The target is the chaperone NapD from Simiduia.

Target sequence: MATSRIEPAHHIASLVIQFKAEHRTALHHFIDNFTGAEIGVEENSKMVILITSESQQTIVDFIDQVQLRTGVLSANLVYHFSEAETSTQGAQHETA

Starting nanobody, numbered sequentially along the chain: EVQLVESGGGLVQAGGSLRLSCVASGISSSLDAMAWYRQPPGNERDWVATILLHIINYADSVKGRFTVSRDNAKNTLYLQMNSLEPEDTATYYCWDIFHQIWGQGTLVTVSS

In silico complex, binder last:
């Protein structure tokens, strides 16, 4: 272990979204273009979304944005996991 | 209707292994969002493991001993339990996060 490294924090969240069928395509485009978001199982205008990020704010931002979209009936957080950050606080440089 | 049926529980000696199965019926899509919980006798239901798409997380008490897997062709979620301890004695439940459905549970008893 010759080098010191700061590991980023990891957040994993899952939402269940209910939506109007006529807005499915627009919702898919939004999610597909949101970094860290993936669409999983989808059935009867209901889908599960996985969000992975190094920032909890990104998860909050996704929820806030998707809830405001036309045709989204609900967006419920059903799972949230975060790994504790393992880091040394301060201004440190990685050595080669 | 969506139903979950756990099986594979039983009596096993400490240090032994069991594989639990959770068969989902009435589901037309993959098992992308599932979890295992357990309820020790006289206690609350405790989280064991979660599988979300390609990510699997485990409770600290079971890491390295338990493994979750799934077979989408059989609509079945598995929990492989190795190096079992008496503290693992519980009724084990699968939970379908997407459909918000619990199974009826399968009892695991670990004797010392």
């Amino acid at each position: 272990m010759a080098t010191s490294r700061i590991e980023p924090a990891h957040h994993i969240a899952s939402l269940v979204i209910q939506f109007k069928a006529e807005h499915r395509t627009a919702l898919h485009h939004f999610i597909d273009n949101f970094t860290g978001a993936e669409i999983g199982v989808e059935e009867n205008s209901k889908m599960v979304i996985l969000i992975t990020s190094e920032s909890q704010q990104t998860i909050v931002d996704f929820i806030d944005q998707v809830q405001l979209r036309t045709g989204v009936l609900s967006a419920n957080l059903v799972y949230h996991f975060s790994e504790a950050e393992t880091s040394t606080q301060g201004a440190q440089h990685e050595t080669a | 209707e969506v139903q979950l049926v756990e099986s594979g529980g039983g009596l096993v000696q400490a240090g032994g292994s069991l594989r639990l199965s959770c068969v989902a019926s009435g589901i037309s899509s993959s098992l992308d969002a599932m979890a295992w919980y357990r309820q020790p006798p006289g206690n609350e239901r405790d989280w064991v493991a979660t599988i979300l798409l390609h990510i699997i997380n485990y409770a600290d008490s079971v890491k390295g001993r338990f493994t979750v897997s799934r077979d989408n062709a059989k609509n079945t979620l598995y929990l492989q339990m190795n190096s079992l301890e008496p503290e693992d004695t519980a009724t084990y439940y699968c939970w379908d996060i997407f459909h918000q459905i619990w199974g009826q549970g399968t009892l695991v008893t670990v004797s010392s």

All structures and binding outcomes here are predicted from models of the target and binder together, and none is measured.

The first candidate makes two mutations in the binder's CDR1, S28H and A33Y. In the starting design, S28 grazes the target's E43 and A33 grazes its V48. The calculation disfavors the pair, so the starting design remains the running best. The variant finds no reliable placement on the target. Both new side chains are larger and may crowd this arrangement of the loops, but their effects cannot be separated.

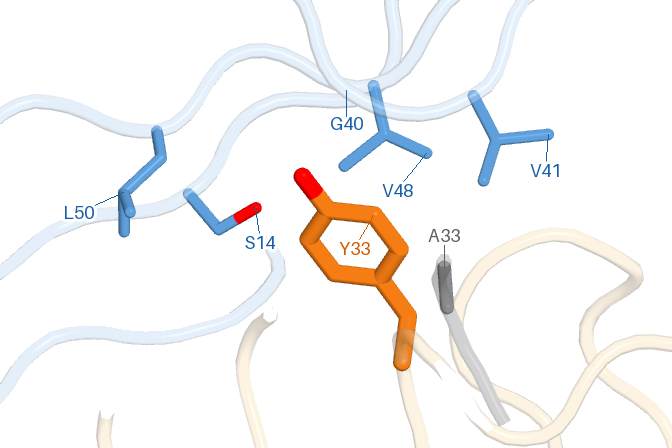
A33Y near target residues G40, V41, V48 and L50, with the old side chain in gray, the new one in orange and the target's residues in blue. Only one of the repeated predictions is pictured each time, with dashes for its possible hydrogen bonds; only those that persist from model to model count as bonds in the text.

The next candidate changes CDR2 with L52Y and L53H. The binder's L52 rests against the target's S14, L50 and Y79, while L53 lies on the target's E38 and L50. Predicted binding is weaker, and the modeled complex is uncertain. A plausible reading is that the largely nonpolar surface around the target's L50 accommodates leucines more readily than rigid rings with polar groups.

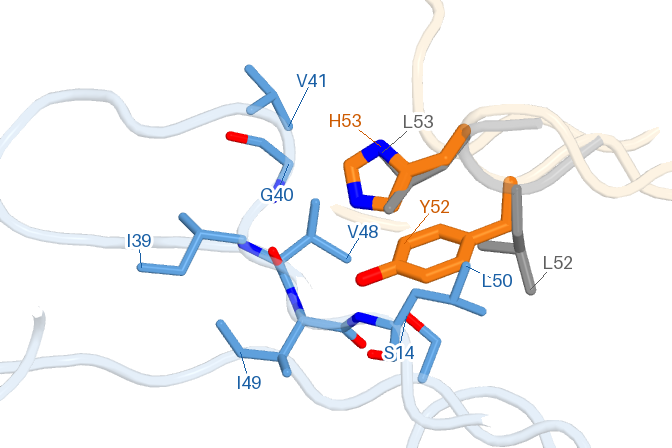
L52Y and L53H, laid onto the earlier design's pose, near target residues S14, V48 and L50.

Also in CDR2, H54M and N57W are tried together. H54 only brushes the target's E38 and L50, whereas N57 hydrogen-bonds to its Y79 and lies against its F81. This candidate is disfavored by the calculation and has no dependable binding geometry. Tryptophan may be too large for position 57, although the methionine could also contribute.

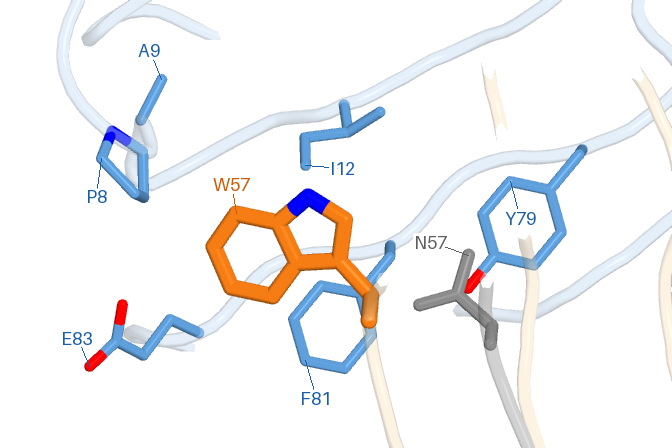
N57W among target residues I12, Y79, F81 and E83.

Back in CDR1, a candidate combines S30R with D32I. Both original residues make only glancing contact with the target's V41, and D32 also skims G40. Predicted binding is again weaker than for the starting design. With no trustworthy pose, there are no new contacts to explain why.

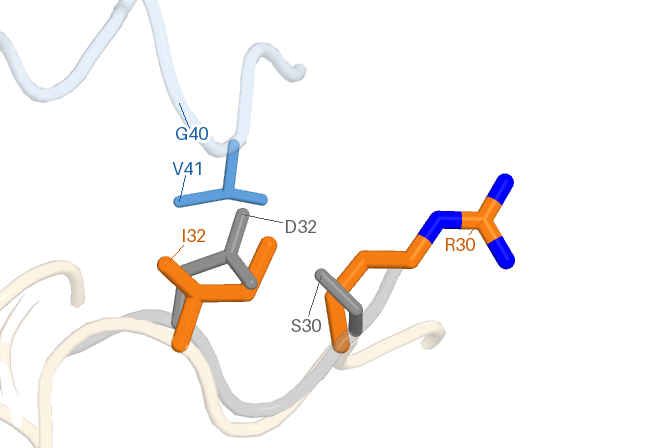
D32I and S30R, laid onto the earlier design's pose, beside target residues G40 and V41.

In CDR3, the mutations are I97H and F98M. I97 touches the target's V78. F98 nestles among the target's V41, E43, K46, M47 and V48, and its backbone forms a hydrogen bond with K46. The calculation disfavors this variant and cannot place it with confidence. Putting a polar ring next to a valine may be costly, as may filling the neighboring site with a flexible, unbranched chain.

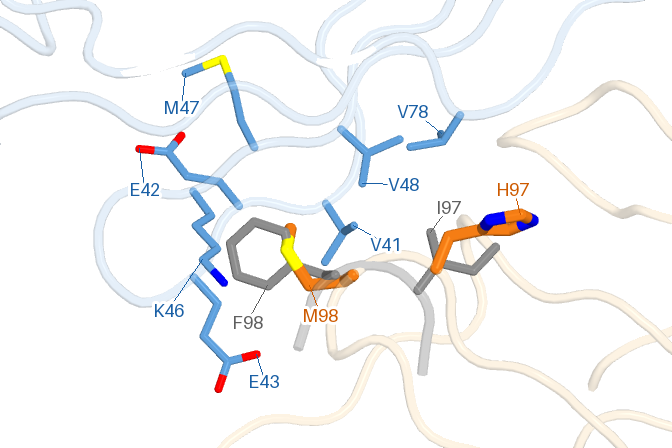
F98M and I97H with target residues V41, E43, K46, M47, V48 and V78.

F98M is then paired with T50N in CDR2. The binder's T50 sits against the target's Y79, and F98 occupies the site between the target's V41 and V48. The result is weaker predicted binding, with no well-defined complex. Methionine at position 98 is common to this candidate and the previous one, which makes it a suspect, but it is not tested alone.

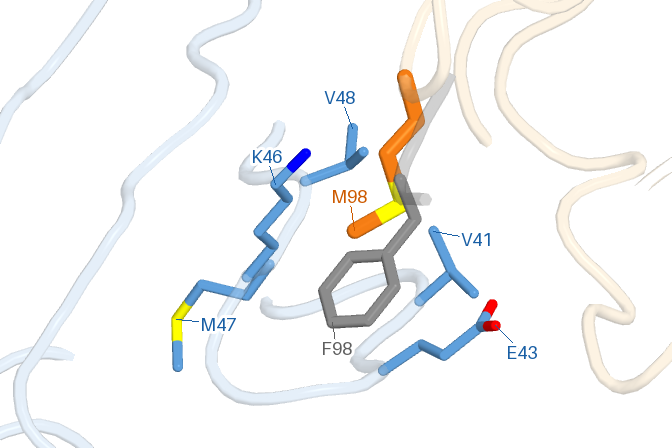
F98M surrounded by target residues V41, E43, K46, M47 and V48.

A single mutation, D32W, replaces the CDR1 aspartate that lightly touches the target's G40 and V41. It is disfavored by the calculation, and the binder's placement becomes unreliable. Here the effect belongs to one residue. The large indole ring probably needs more room than this position offers.

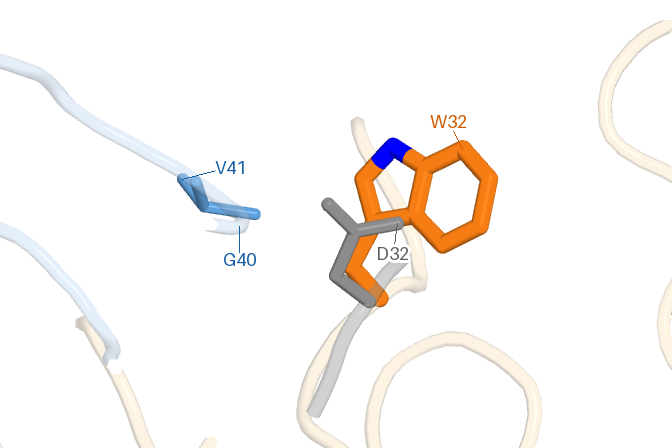
D32W next to target residues G40 and V41.

Another candidate joins I55Y in CDR2 to F98V in CDR3. I55 contacts the target's I12 and L50, while F98 holds its place beside the target's V41, K46 and V48. Predicted binding weakens, and no convincing pose emerges. Valine may be too short to fill the space that phenylalanine leaves, though this comparison cannot exclude a cost from the tyrosine.

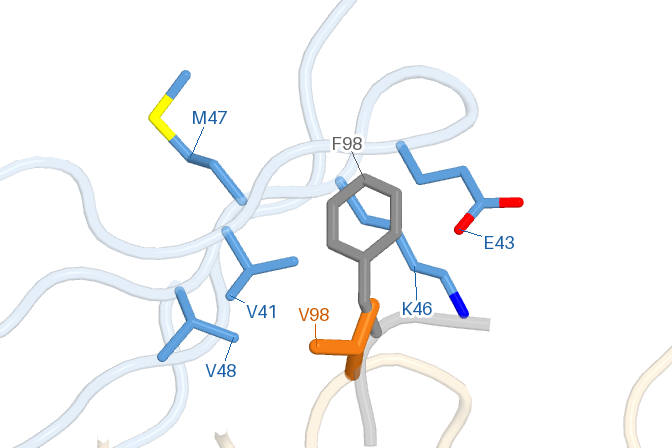
F98V with target residues V41, E43, K46, M47 and V48.

S29M and F98L come next. S29, in CDR1, leans on the target's V41, and F98 has the same contacts as before. The calculation favors this candidate, which becomes the running best with both mutations. L98 packs against the target's V41, K46, M47 and V48 and keeps the backbone hydrogen bond to K46, while M29 has no persistent contact with the target. Elsewhere in the binder, S30 now meets the target's V41, A33 settles against its V48, and I97 moves from its V78 to V48.

Leucine is branched, longer than valine and smaller than phenylalanine, so it may fill the site while letting neighboring residues approach. An indirect contribution from M29 remains possible.

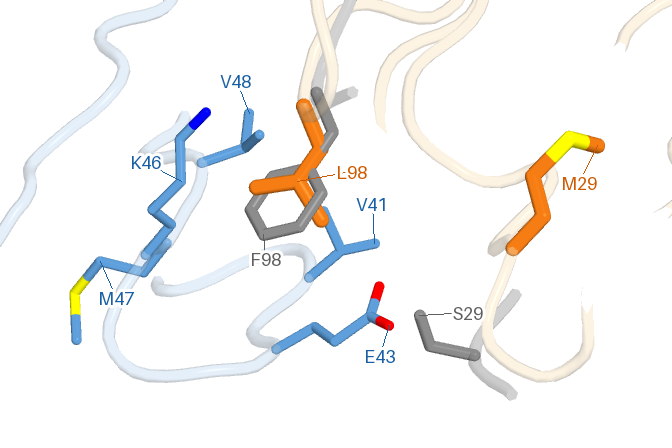
F98L and S29M with target residues V41, E43, K46, M47 and V48.

On this background, I55Y is combined with N57F. I55 lies on the target's I12 and L50, and N57 supplies a hydrogen bond to its Y79 and a contact with its F81. Predicted binding is stronger, and both mutations enter the running best. Y55 retains the target's I12 and L50 and also reaches its T52, while F57 rests on the target's I12 and F81. The binder shifts, so that its framework Y37 and CDR2 T50 both hydrogen-bond to the target's Y79, and its W95 meets the target's V78. L98 loses its backbone bond to the target's K46.

The two rings probably cover this nonpolar patch more fully, while other residues take over the hydrogen bonding that asparagine provided. Tyrosine is evidently acceptable at position 55, which points toward F98V as the earlier difficulty, although the background differs.

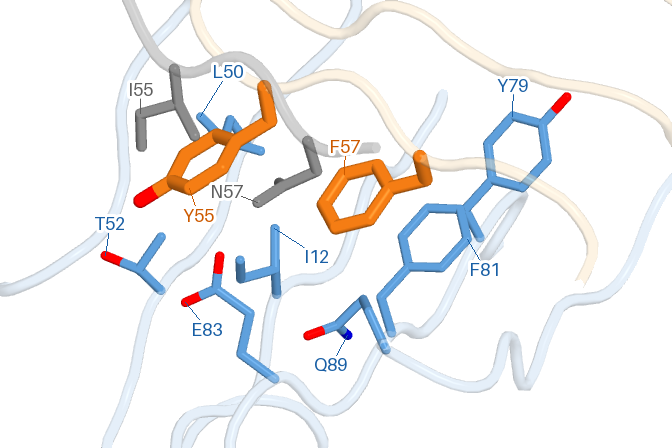
I55Y and N57F against target residues I12, L50, T52, Y79 and F81.

The following candidate carries L53Y and L98F, the latter restoring the original CDR3 residue. In the running best, L53 touches the target's E38, G40 and L50, and L98 contacts the target's V41, E42, E43, K46, M47 and V48. The calculation strongly disfavors the pair and yields no credible pose. Either ring could overfill its site in the shifted complex, so neither can be blamed alone.

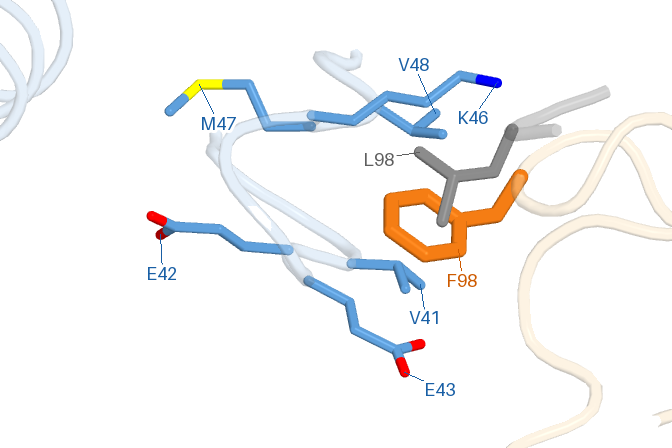
L98F amid target residues V41, E42, E43, K46, M47 and V48.

S30W and F57H alter CDR1 and CDR2, respectively. S30 contacts the target's V41, and F57 bridges its I12 and F81. Predicted binding is much weaker. W30 still touches the target's V41, but H57 keeps only its F81. The binder moves, losing the hydrogen bonds from Y37 and T50 and the packing of W95, all with the target's Y79. The smaller, more polar histidine may be unable to hold the arrangement around that tyrosine, though the bulk of W30 could also displace the binder.

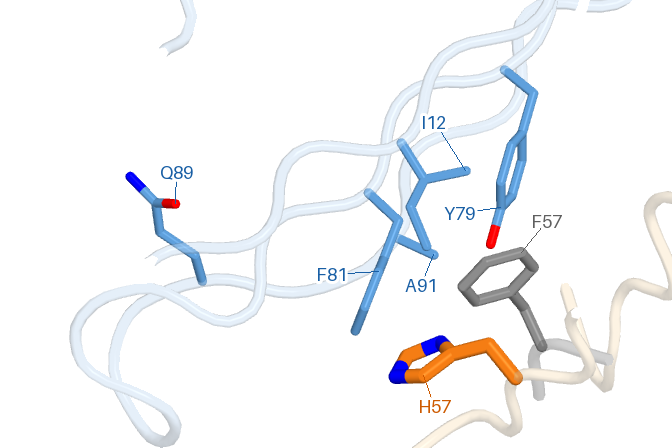
F57H near target residues I12, Y79 and F81.

Within CDR2, L52Y is now tried with F57L. The binder's L52 rests on the target's S14 and Y79, and F57 on its I12 and F81. This candidate is heavily disfavored by the calculation, and its position on the target is uncertain. Both candidates containing Y52 have lost a defined pose, which suggests limited room there. Leucine at position 57 also gives up a flat ring against the target's F81.

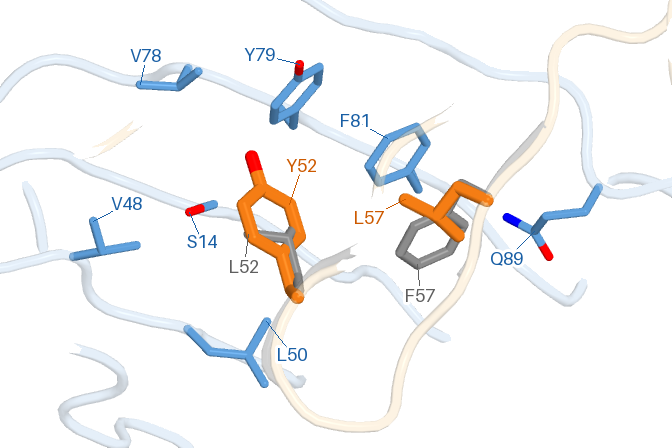
L52Y and F57L, laid onto the earlier design's pose, with target residues S14, L50, Y79 and F81.

A further CDR2 candidate pairs T50F with F57I. The binder's T50 both packs against and hydrogen-bonds to the target's Y79, while F57 spans its I12 and F81. Predicted binding is weaker. F50 still touches the target's Y79 but has no hydroxyl to bond with it, and I57 contacts the target's I12 and Y79 without reaching F81. As the pose changes, the binder's A33 gains the target's V41, but its Y37, W95 and I97 lose their interactions with the target's Y79. Added nonpolar surface at position 50 apparently does not make up for the disrupted network.

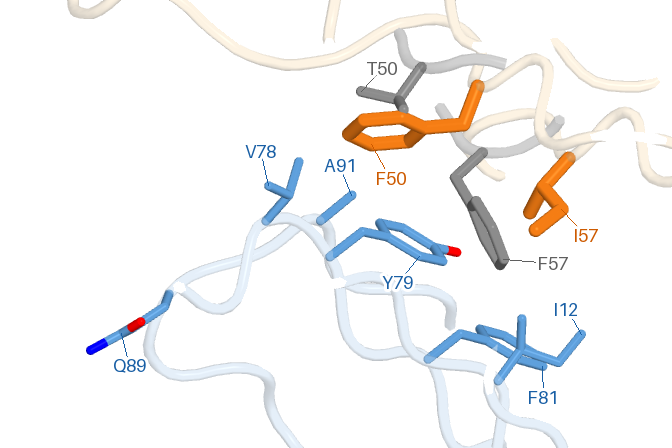
F57I and T50F around target residues I12, Y79 and F81.

D32L is tested alone, at a CDR1 position that only skims the target's V41. Predicted binding is essentially unchanged, and the running best keeps its aspartate. L32 does pack against the valine, but a new contact need not bring a net gain. The position seems to tolerate leucine on this background without contributing much.

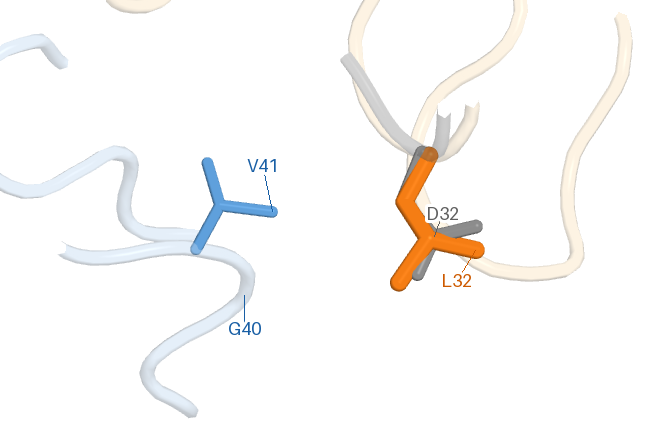
D32L beside target residues G40 and V41.

H54R changes a CDR2 residue that makes only faint contact with the target's E38. The calculation favors the mutation, and it joins the running best. R54 forms a salt bridge with that glutamate. Arginine is longer than histidine and reliably positive, which likely lets it turn a near miss into a charge pair. Because nothing else is mutated, the gain can be assigned to this substitution.

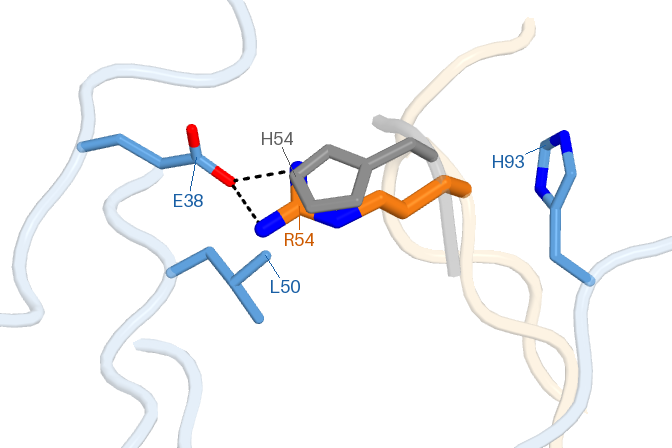
H54R with target residues E38, L50 and H93.

A33Y is then revisited together with L53G. A33, in CDR1, rests on the target's V48, and L53, in CDR2, covers its E38, G40 and L50. Predicted binding is stronger, and the running best takes both mutations. Y33 spreads over the target's G40, V41 and V48, while G53 makes no lasting contact. The pose adjusts: the binder's T50 gains the target's F81, and L98 recovers its backbone hydrogen bond to the target's K46 while losing touch with its E42.

Y33 now covers G40, which L53 used to touch, so removing the leucine side chain may make room for the ring. That would fit the first candidate, where A33Y was disfavored with L53 still present. The other mutations differ too, so this coupling remains an inference.

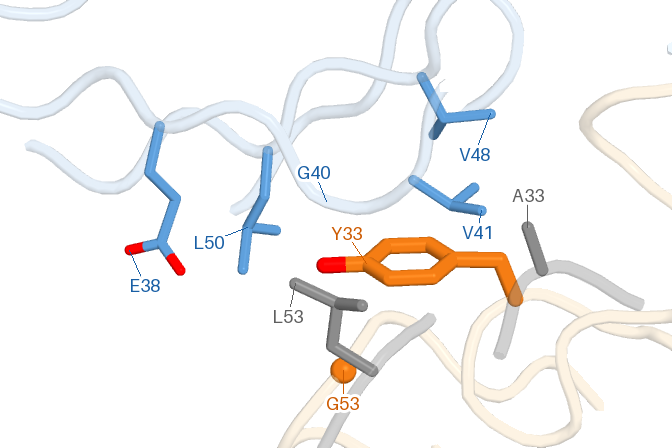
A33Y and L53G with target residues E38, G40, V41, V48 and L50.

This candidate is the best overall, carrying S29M, A33Y, L53G, H54R, I55Y, N57F and F98L. Its predicted binding is far stronger than that of the starting design, and its interface is modeled with confidence.

Final sequence: EVQLVESGGGLVQAGGSLRLSCVASGISMSLDYMAWYRQPPGNERDWVATILGRYIFYADSVKGRFTVSRDNAKNTLYLQMNSLEPEDTATYYCWDILHQIWGQGTLVTVSS

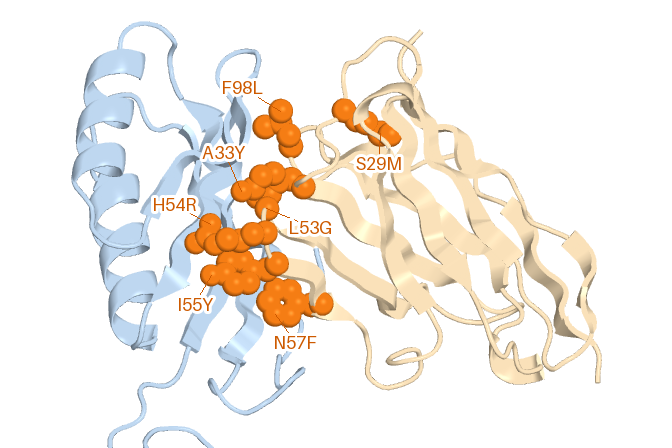
The whole final complex, with the target in pale blue, the binder in pale orange and the side chains that differ from the start as orange spheres.

The predictions favor a binder that covers the nonpolar face of NapD's strands with closely fitted side chains. At the target's V41, K46, M47 and V48, the preferred residue is leucine at binder position 98, with its backbone bonded to K46. Beside it, the binder's I97 packs against the target's V48 and Y79, and H99 hydrogen-bonds to the target's E43. Tyrosine at position 33, paired with glycine at 53, covers the target's G40, V41 and V48.

Across the same face, the target's I12, L50 and F81 suit tyrosine at binder position 55, phenylalanine at 57 and leucine at 52. The target's Y79 is best served by hydroxyl groups from the binder's Y37 and T50, with W95 alongside, and its E38 by arginine at 54.

The calculation disfavors tryptophan at binder position 32. With less certainty, because they appear only in pairs, it also argues against bulky residues at 30, rings at 52 or 53, replacing T50 or F57, histidine at 97, and methionine or valine at 98.